# Nanobody substitutions against an ASCH domain-containing protein

The target is an ASCH domain-containing protein: MLIKLEVLEKIKSGEITLQFRRWRRRTVKAGGTLKTKVGVLQIGAITPIRAEDVTDTDARRAGFRDVADFLVWLDTMKQGELDRIEVSYKGE

The starting nanobody, numbered sequentially rather than by an antibody scheme: EVQLVESGGGVVQPGGSLRLSCAASGFTFSDHSMSWVRQAPGKGPEWVSSILRTGGKKLYADSVKGRFTISRDNSKNTLYLQMNSLRPEDTALYYCARDFSFYPGRPNYYSSQGTLVTVSS

Predicted structure:
Amino acid sequence: MLIKLEVLEKIKSGEITLQFRRWRRRTVKAGGTLKTKVGVLQIGAITPIRAEDVTDTDARRAGFRDVADFLVWLDTMKQGELDRIEVSYKGE
Amino acid sequence: EVQLVESGGGVVQPGGSLRLSCAASGFTFSDHSMSWVRQAPGKGPEWVSSILRTGGKKLYADSVKGRFTISRDNSKNTLYLQMNSLRPEDTALYYCARDFSFYPGRPNYYSSQGTLVTVSS
């Protein structure tokens, strides 16, 4: 699961608490961890979701301005199942 | 190289109409979402409208809903914005953008110039 540094810094600060991924196969497990350049992330629940069910609140938690911003971003990705992934900063 | 060239801006009175065009080259136009973003003097960029790859889904900022219509012609590699019922607050430099997002760390592809729309009596 590749996450850009600007996003990692916002996860570390608590500003971002969700990630969305469209993938053929999941690369992280619910309850697992992910080592990154800023430290270890905690992976929470991973929930399949339809794009039309994503809310403005969830979009903002993931670092988007709103659902419209999220939908434009999602359209740039390859086809696949959409997962809503809870994330938090665990520590260094 | 990705190139986006806007045209169709100008000076109009409140209540008037303009149609903006954006000619795209250097990429497979039909594979990308396209957007209009505007920047008024002294302000940051404001997302206006987006149209998804196949042209089926169109999205608008609340400030322009019902007045602006985004469209695309994938056979001509061209993006359009029909602007009706123009207001002074629509005055801005209008850019087309490929794969536009406010998401952190995402490079956005703007044209270098934009097209100026001035709404004034």

All structures and binding changes described here are computed predictions, not experimental observations.

## Candidate 1

Problem: Binder Tyr103 packs against target Val7 and Phe64 and hydrogen-bonds to target Gln19. What does Y103M do?

Solution: Predicted binding is weaker, so the starting design remains the baseline. The variant cannot be placed reliably, but methionine lacks both the ring and the hydroxyl that probably suit this site.

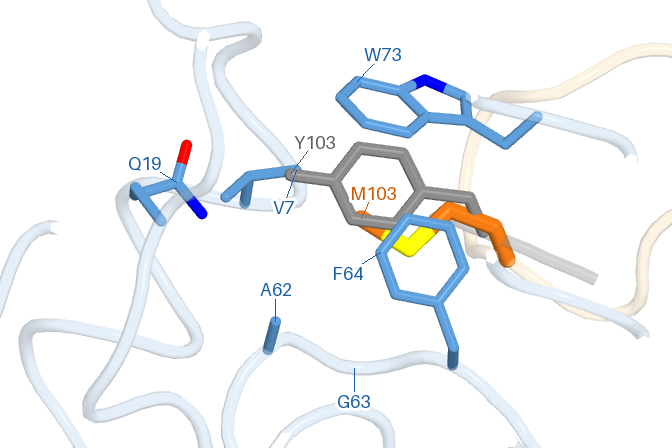
Y103M near target Val7, Gln19 and Phe64, with the old side chain gray, the new one orange and target residues blue. Throughout, dashed lines are the polar contacts of just the one model drawn; the text goes by what most predictions agree on, which may be fewer bonds.

## Candidate 2

Problem: Binder Leu52 rests against target Asp75. How does L52N fare?

Solution: It is predicted to be strongly deleterious, and its contacts are uncertain. Asparagine is close to leucine in size but polar, which suggests that nonpolar character matters here.

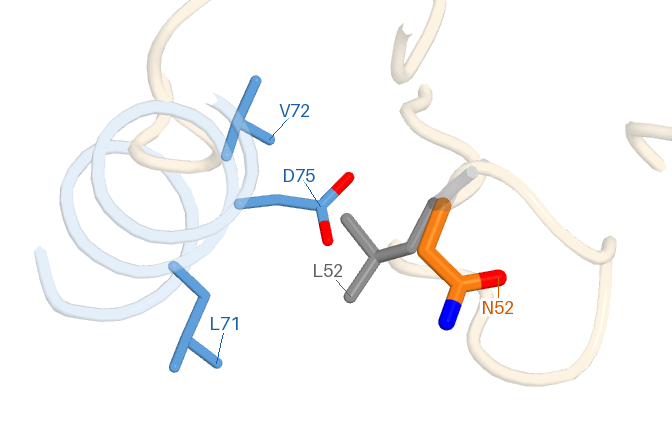
L52N laid onto the baseline pose, beside target Leu71, Val72 and Asp75.

## Candidate 3

Problem: Binder Ser50 only grazes target Val72. What follows from S50M?

Solution: Predicted binding is much weaker. No dependable pose emerges, though there may be too little room for methionine's longer side chain.

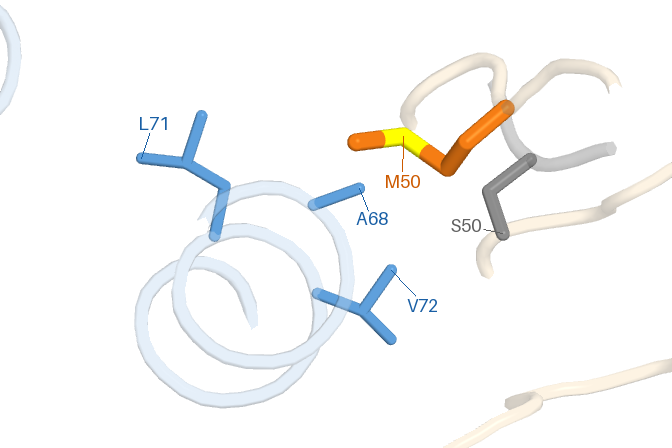
S50M with target Ala68, Leu71 and Val72.

## Candidate 4

Problem: Binder Ser33 lightly contacts target Val72 and Asp75. What is the effect of S33G?

Solution: The substitution is predicted to be neutral and is not kept. Gly33 brushes only Asp75. Binder Tyr103 gains packing against target Gly63, while binder Arg53 loses its salt bridge to target Asp75, and these changes may offset each other.

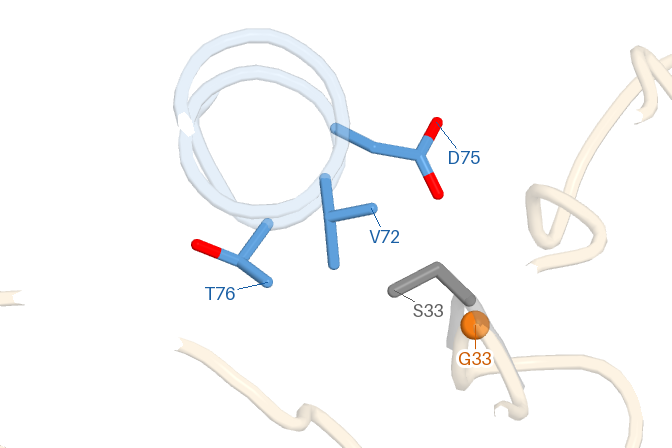
S33G beside target Val72, Asp75 and Thr76.

## Candidate 5

Problem: Binder Leu59 lies against target Ala68 and Leu71, and binder Ser101 hydrogen-bonds to target Asp69. How does L59D+S101R compare with the baseline?

Solution: The pair is predicted to be strongly deleterious, with no trustworthy pose. Aspartate may bring an unwelcome charge to a nonpolar contact, and arginine may crowd the interface, but this candidate cannot separate their effects.

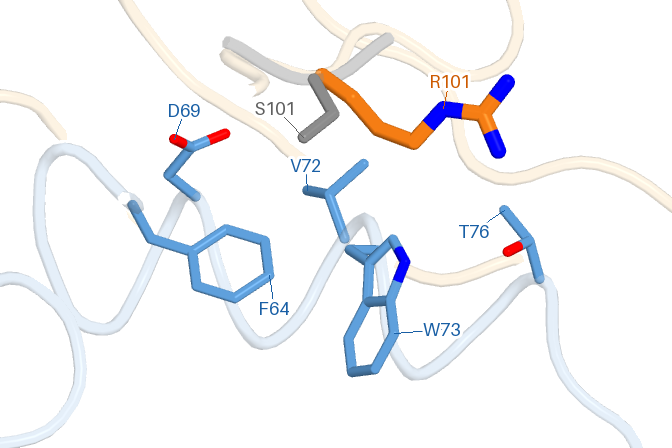
S101R among target Asp69, Val72 and Trp73.

## Candidate 6

Problem: Binder Leu52 packs against target Asp75. What happens with L52A?

Solution: Predicted binding is weaker, and the geometry is unresolved. Alanine is nonpolar but short, so reach probably matters too, although shortening the side chain costs less than introducing asparagine.

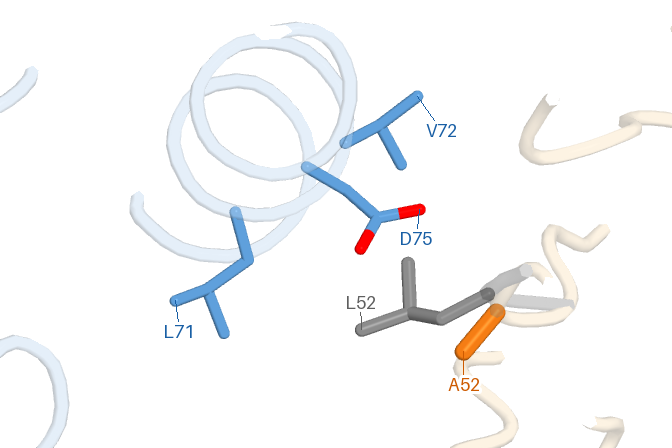
L52A laid onto the baseline pose, near target Leu71, Val72 and Asp75.

## Candidate 7

Problem: Binder Ser33 makes marginal contact with target Val72 and Asp75. What does S33A do?

Solution: S33A is predicted to be beneficial and enters the baseline. Ala33 makes the same light contacts, so these do not explain the gain. A methyl group may suit the surroundings of target Val72 better than serine's polar side chain or glycine's lack of one.

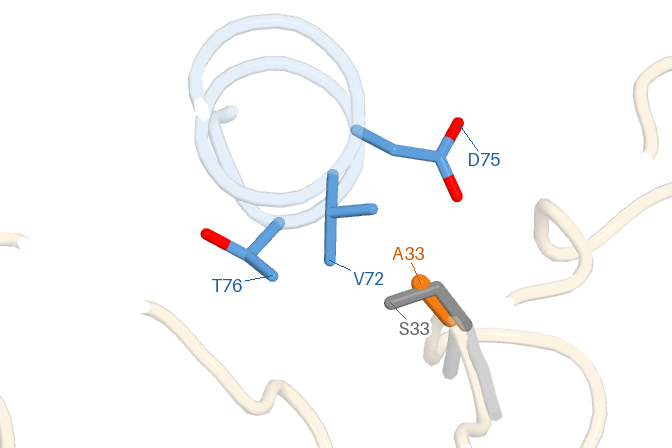
S33A beside target Val72, Asp75 and Thr76.

## Candidate 8

Problem: Binder Pro104 sits against target Glu6, Lys10 and Gly63, and the backbone of binder Gly105 hydrogen-bonds to target Lys4. How does P104Q+G105H fare?

Solution: Predicted binding is weaker, and neither new residue can be located with confidence. Proline and glycine have unusual backbone preferences that may shape this loop, though either substitution could be responsible.

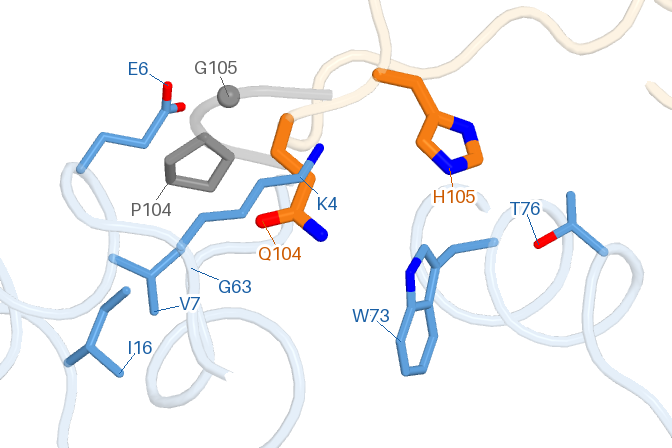
P104Q+G105H near target Lys4, Glu6, Val7 and Gly63.

## Candidate 9

Problem: Binder Arg106 hydrogen-bonds to target Thr76 and packs against it. What is the effect of R106N?

Solution: Predicted binding is much stronger, and R106N joins S33A in the baseline. Asn106 merely brushes target Lys4, while binder Pro104 gains packing against target Val7. The smaller, neutral residue may let the loop settle or ease repulsion near Lys4, outweighing the lost hydrogen bond.

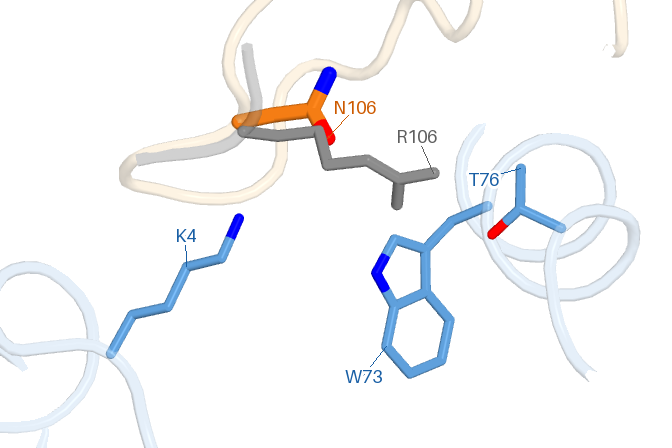
R106N with target Lys4, Trp73 and Thr76.

## Candidate 10

Problem: Binder Ser101 hydrogen-bonds to target Asp69. What does S101R do alone?

Solution: It is predicted to be strongly deleterious, and no reliable arrangement is found. Arginine could in principle pair with the aspartate, but it is probably too bulky for this position.

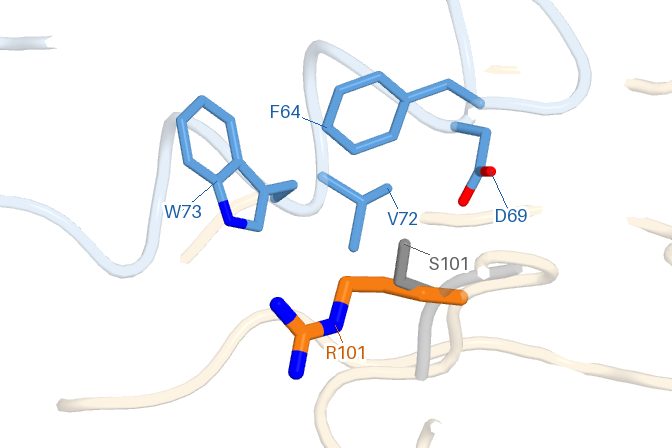
S101R among target Phe64, Asp69, Val72 and Trp73.

## Candidate 11

Problem: Binder Phe100 skims target Asp69 and Val72. What follows from F100P?

Solution: Much weaker binding is predicted. Pro100 does pack against target Val72, so the contacts do not account for the loss. Proline may distort the backbone here or remove support that the aromatic ring gives the loop.

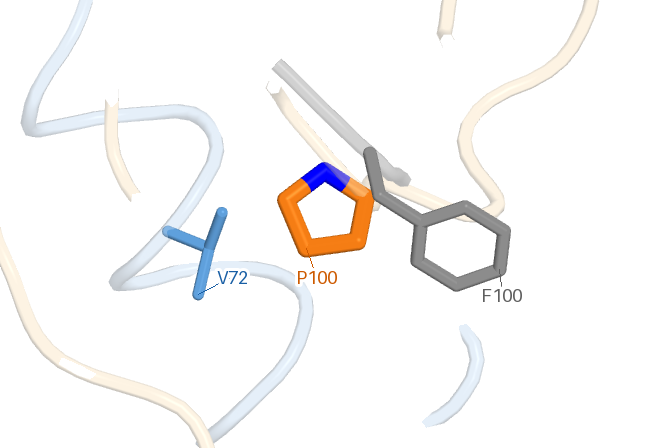
F100P beside target Val72.

## Candidate 12

Problem: Binder Leu59 now packs against target Ala68, and binder Gly105 lightly touches target Lys4 and Glu6. How does L59S+G105T compare with the baseline?

Solution: Together they are predicted to be strongly deleterious, and their placement is uncertain. Serine may give up nonpolar packing and threonine may strain the loop, but the share of each is unknown.

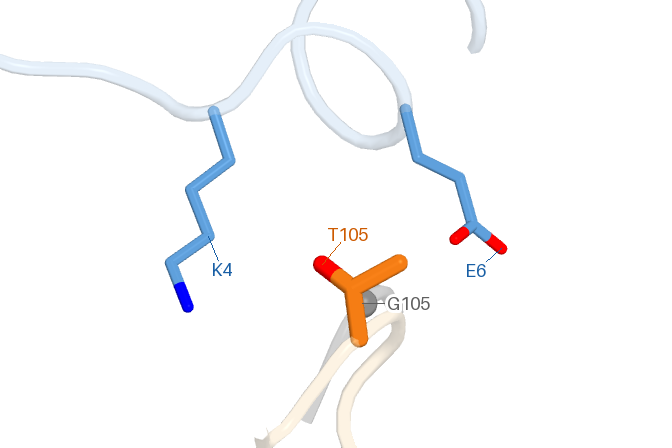
G105T near target Lys4 and Glu6.

## Candidate 13

Problem: Binder Asp99 has only slight contact with target Thr76. What happens with D99Y?

Solution: Predicted binding is much weaker. Tyr99 packs against target Val72, Trp73 and Thr76, and binder Asn106 gains a hydrogen bond to target Lys4, but binder Pro104 loses its packing against target Gly63. The large ring may disturb the loop enough to outweigh the added contacts.

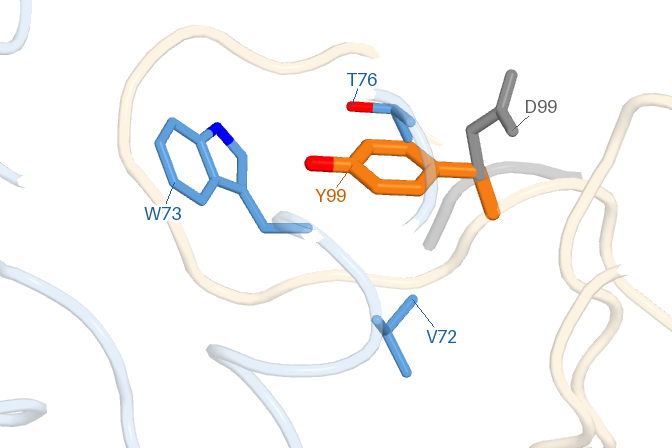
D99Y with target Val72, Trp73 and Thr76.

## Candidate 14

Problem: Binder Gly105 grazes target Lys4 and Glu6. What is the effect of G105I?

Solution: This substitution is predicted to be strongly deleterious. Ile105 finds no lasting contact with the target, and packing against target Gly63 passes from binder Pro104 to binder Tyr103. The loop probably depends on glycine's small size or backbone freedom.

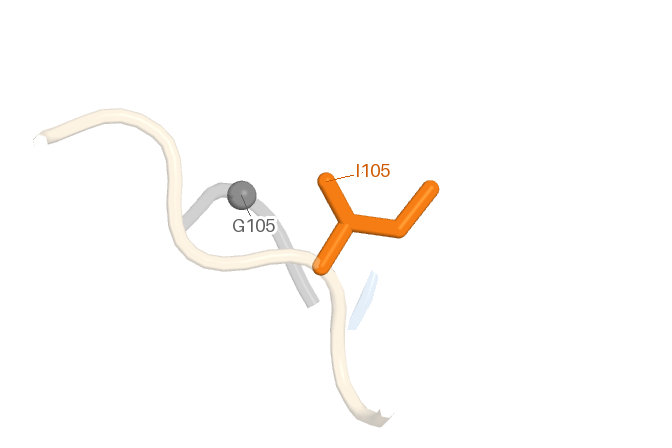
G105I, with the old binder laid onto the new pose and no target residue close enough to draw.

## Candidate 15

Problem: Binder Ala33 brushes target Val72 and Asp75, and binder Ser101 hydrogen-bonds to target Asp69. How does A33P+S101T fare?

Solution: The pair is predicted to be beneficial, and both enter the baseline. Pro33 packs against target Val72, Asp75 and Thr76, while Thr101 trades the hydrogen bond for packing against target Val72 and Trp73. Binder Arg53 adds a hydrogen bond to the backbone of target Met77. A closer fit along the target helix is the likely reason, though neither substitution can be credited alone.

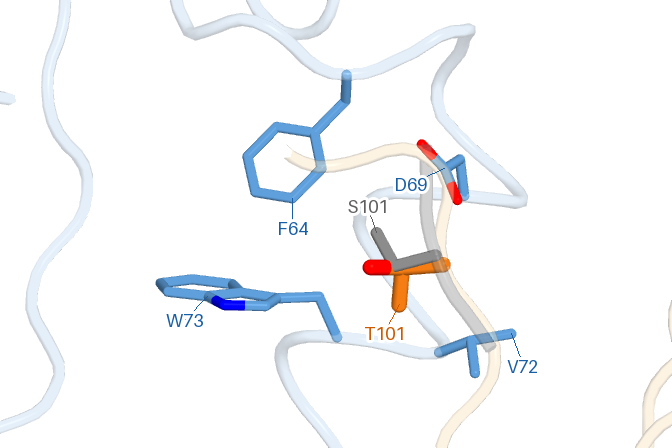
S101T among target Phe64, Asp69, Val72 and Trp73.

## Candidate 16

Problem: Binder Phe100 makes glancing contact with target Asp69 and Val72. What does F100I do?

Solution: Predicted binding is weaker, so Phe100 stays. Ile100 just reaches Val72. Binder Trp47 gains packing against target Ala68 and binder Asn106 a hydrogen bond to target Lys4, but binder Pro104 loses its packing against target Val7. As with F100P, the missing ring may leave the loop less well supported.

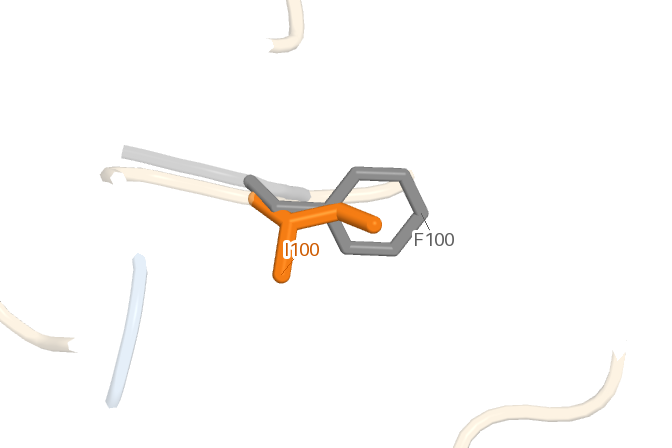
F100I, with no target residue close enough to draw.

## What this target wants from a binder

The best design overall carries S33P+S101T+R106N, and its predicted binding is much stronger than that of the start.

Its sequence is: EVQLVESGGGVVQPGGSLRLSCAASGFTFSDHPMSWVRQAPGKGPEWVSSILRTGGKKLYADSVKGRFTISRDNSKNTLYLQMNSLRPEDTALYYCARDFTFYPGNPNYYSSQGTLVTVSS

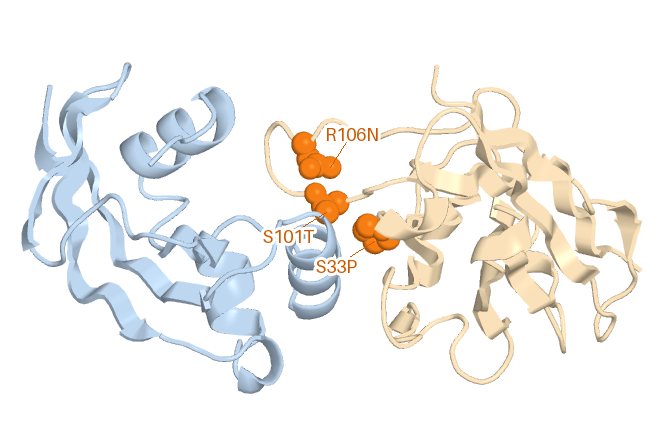
The final complex, with the target pale blue, the binder pale orange and side chains that differ from the start as orange spheres.

In this confidently modelled complex, the target helix around Val72 carries much of the interface. The predictions favor compact residues against it, with binder Pro33 and Thr101 together, and a sizeable nonpolar side chain at binder Leu52. Binder Arg53 holds target Asp75 through a salt bridge and hydrogen bonds. Binder Trp47 and Phe102 cover target Arg65, and binder Leu59 meets target Ala68 and Leu71, although none of these last four binder positions is varied alone.

In the rest of the binder's long loop, the predictions favor a ring and hydroxyl at Tyr103, which packs against target Val7, Phe64 and Trp73 and hydrogen-bonds to target Gln19. They also favor keeping binder Asp99, Phe100, Pro104 and Gly105, with neutral asparagine rather than arginine at 106.

They disfavor bulky replacements at binder positions 50, 99, 101 and 105, a polar or shortened side chain at 52, and loss of the ring at 100 or 103. A well-fitting loop appears to matter more than extra contacts.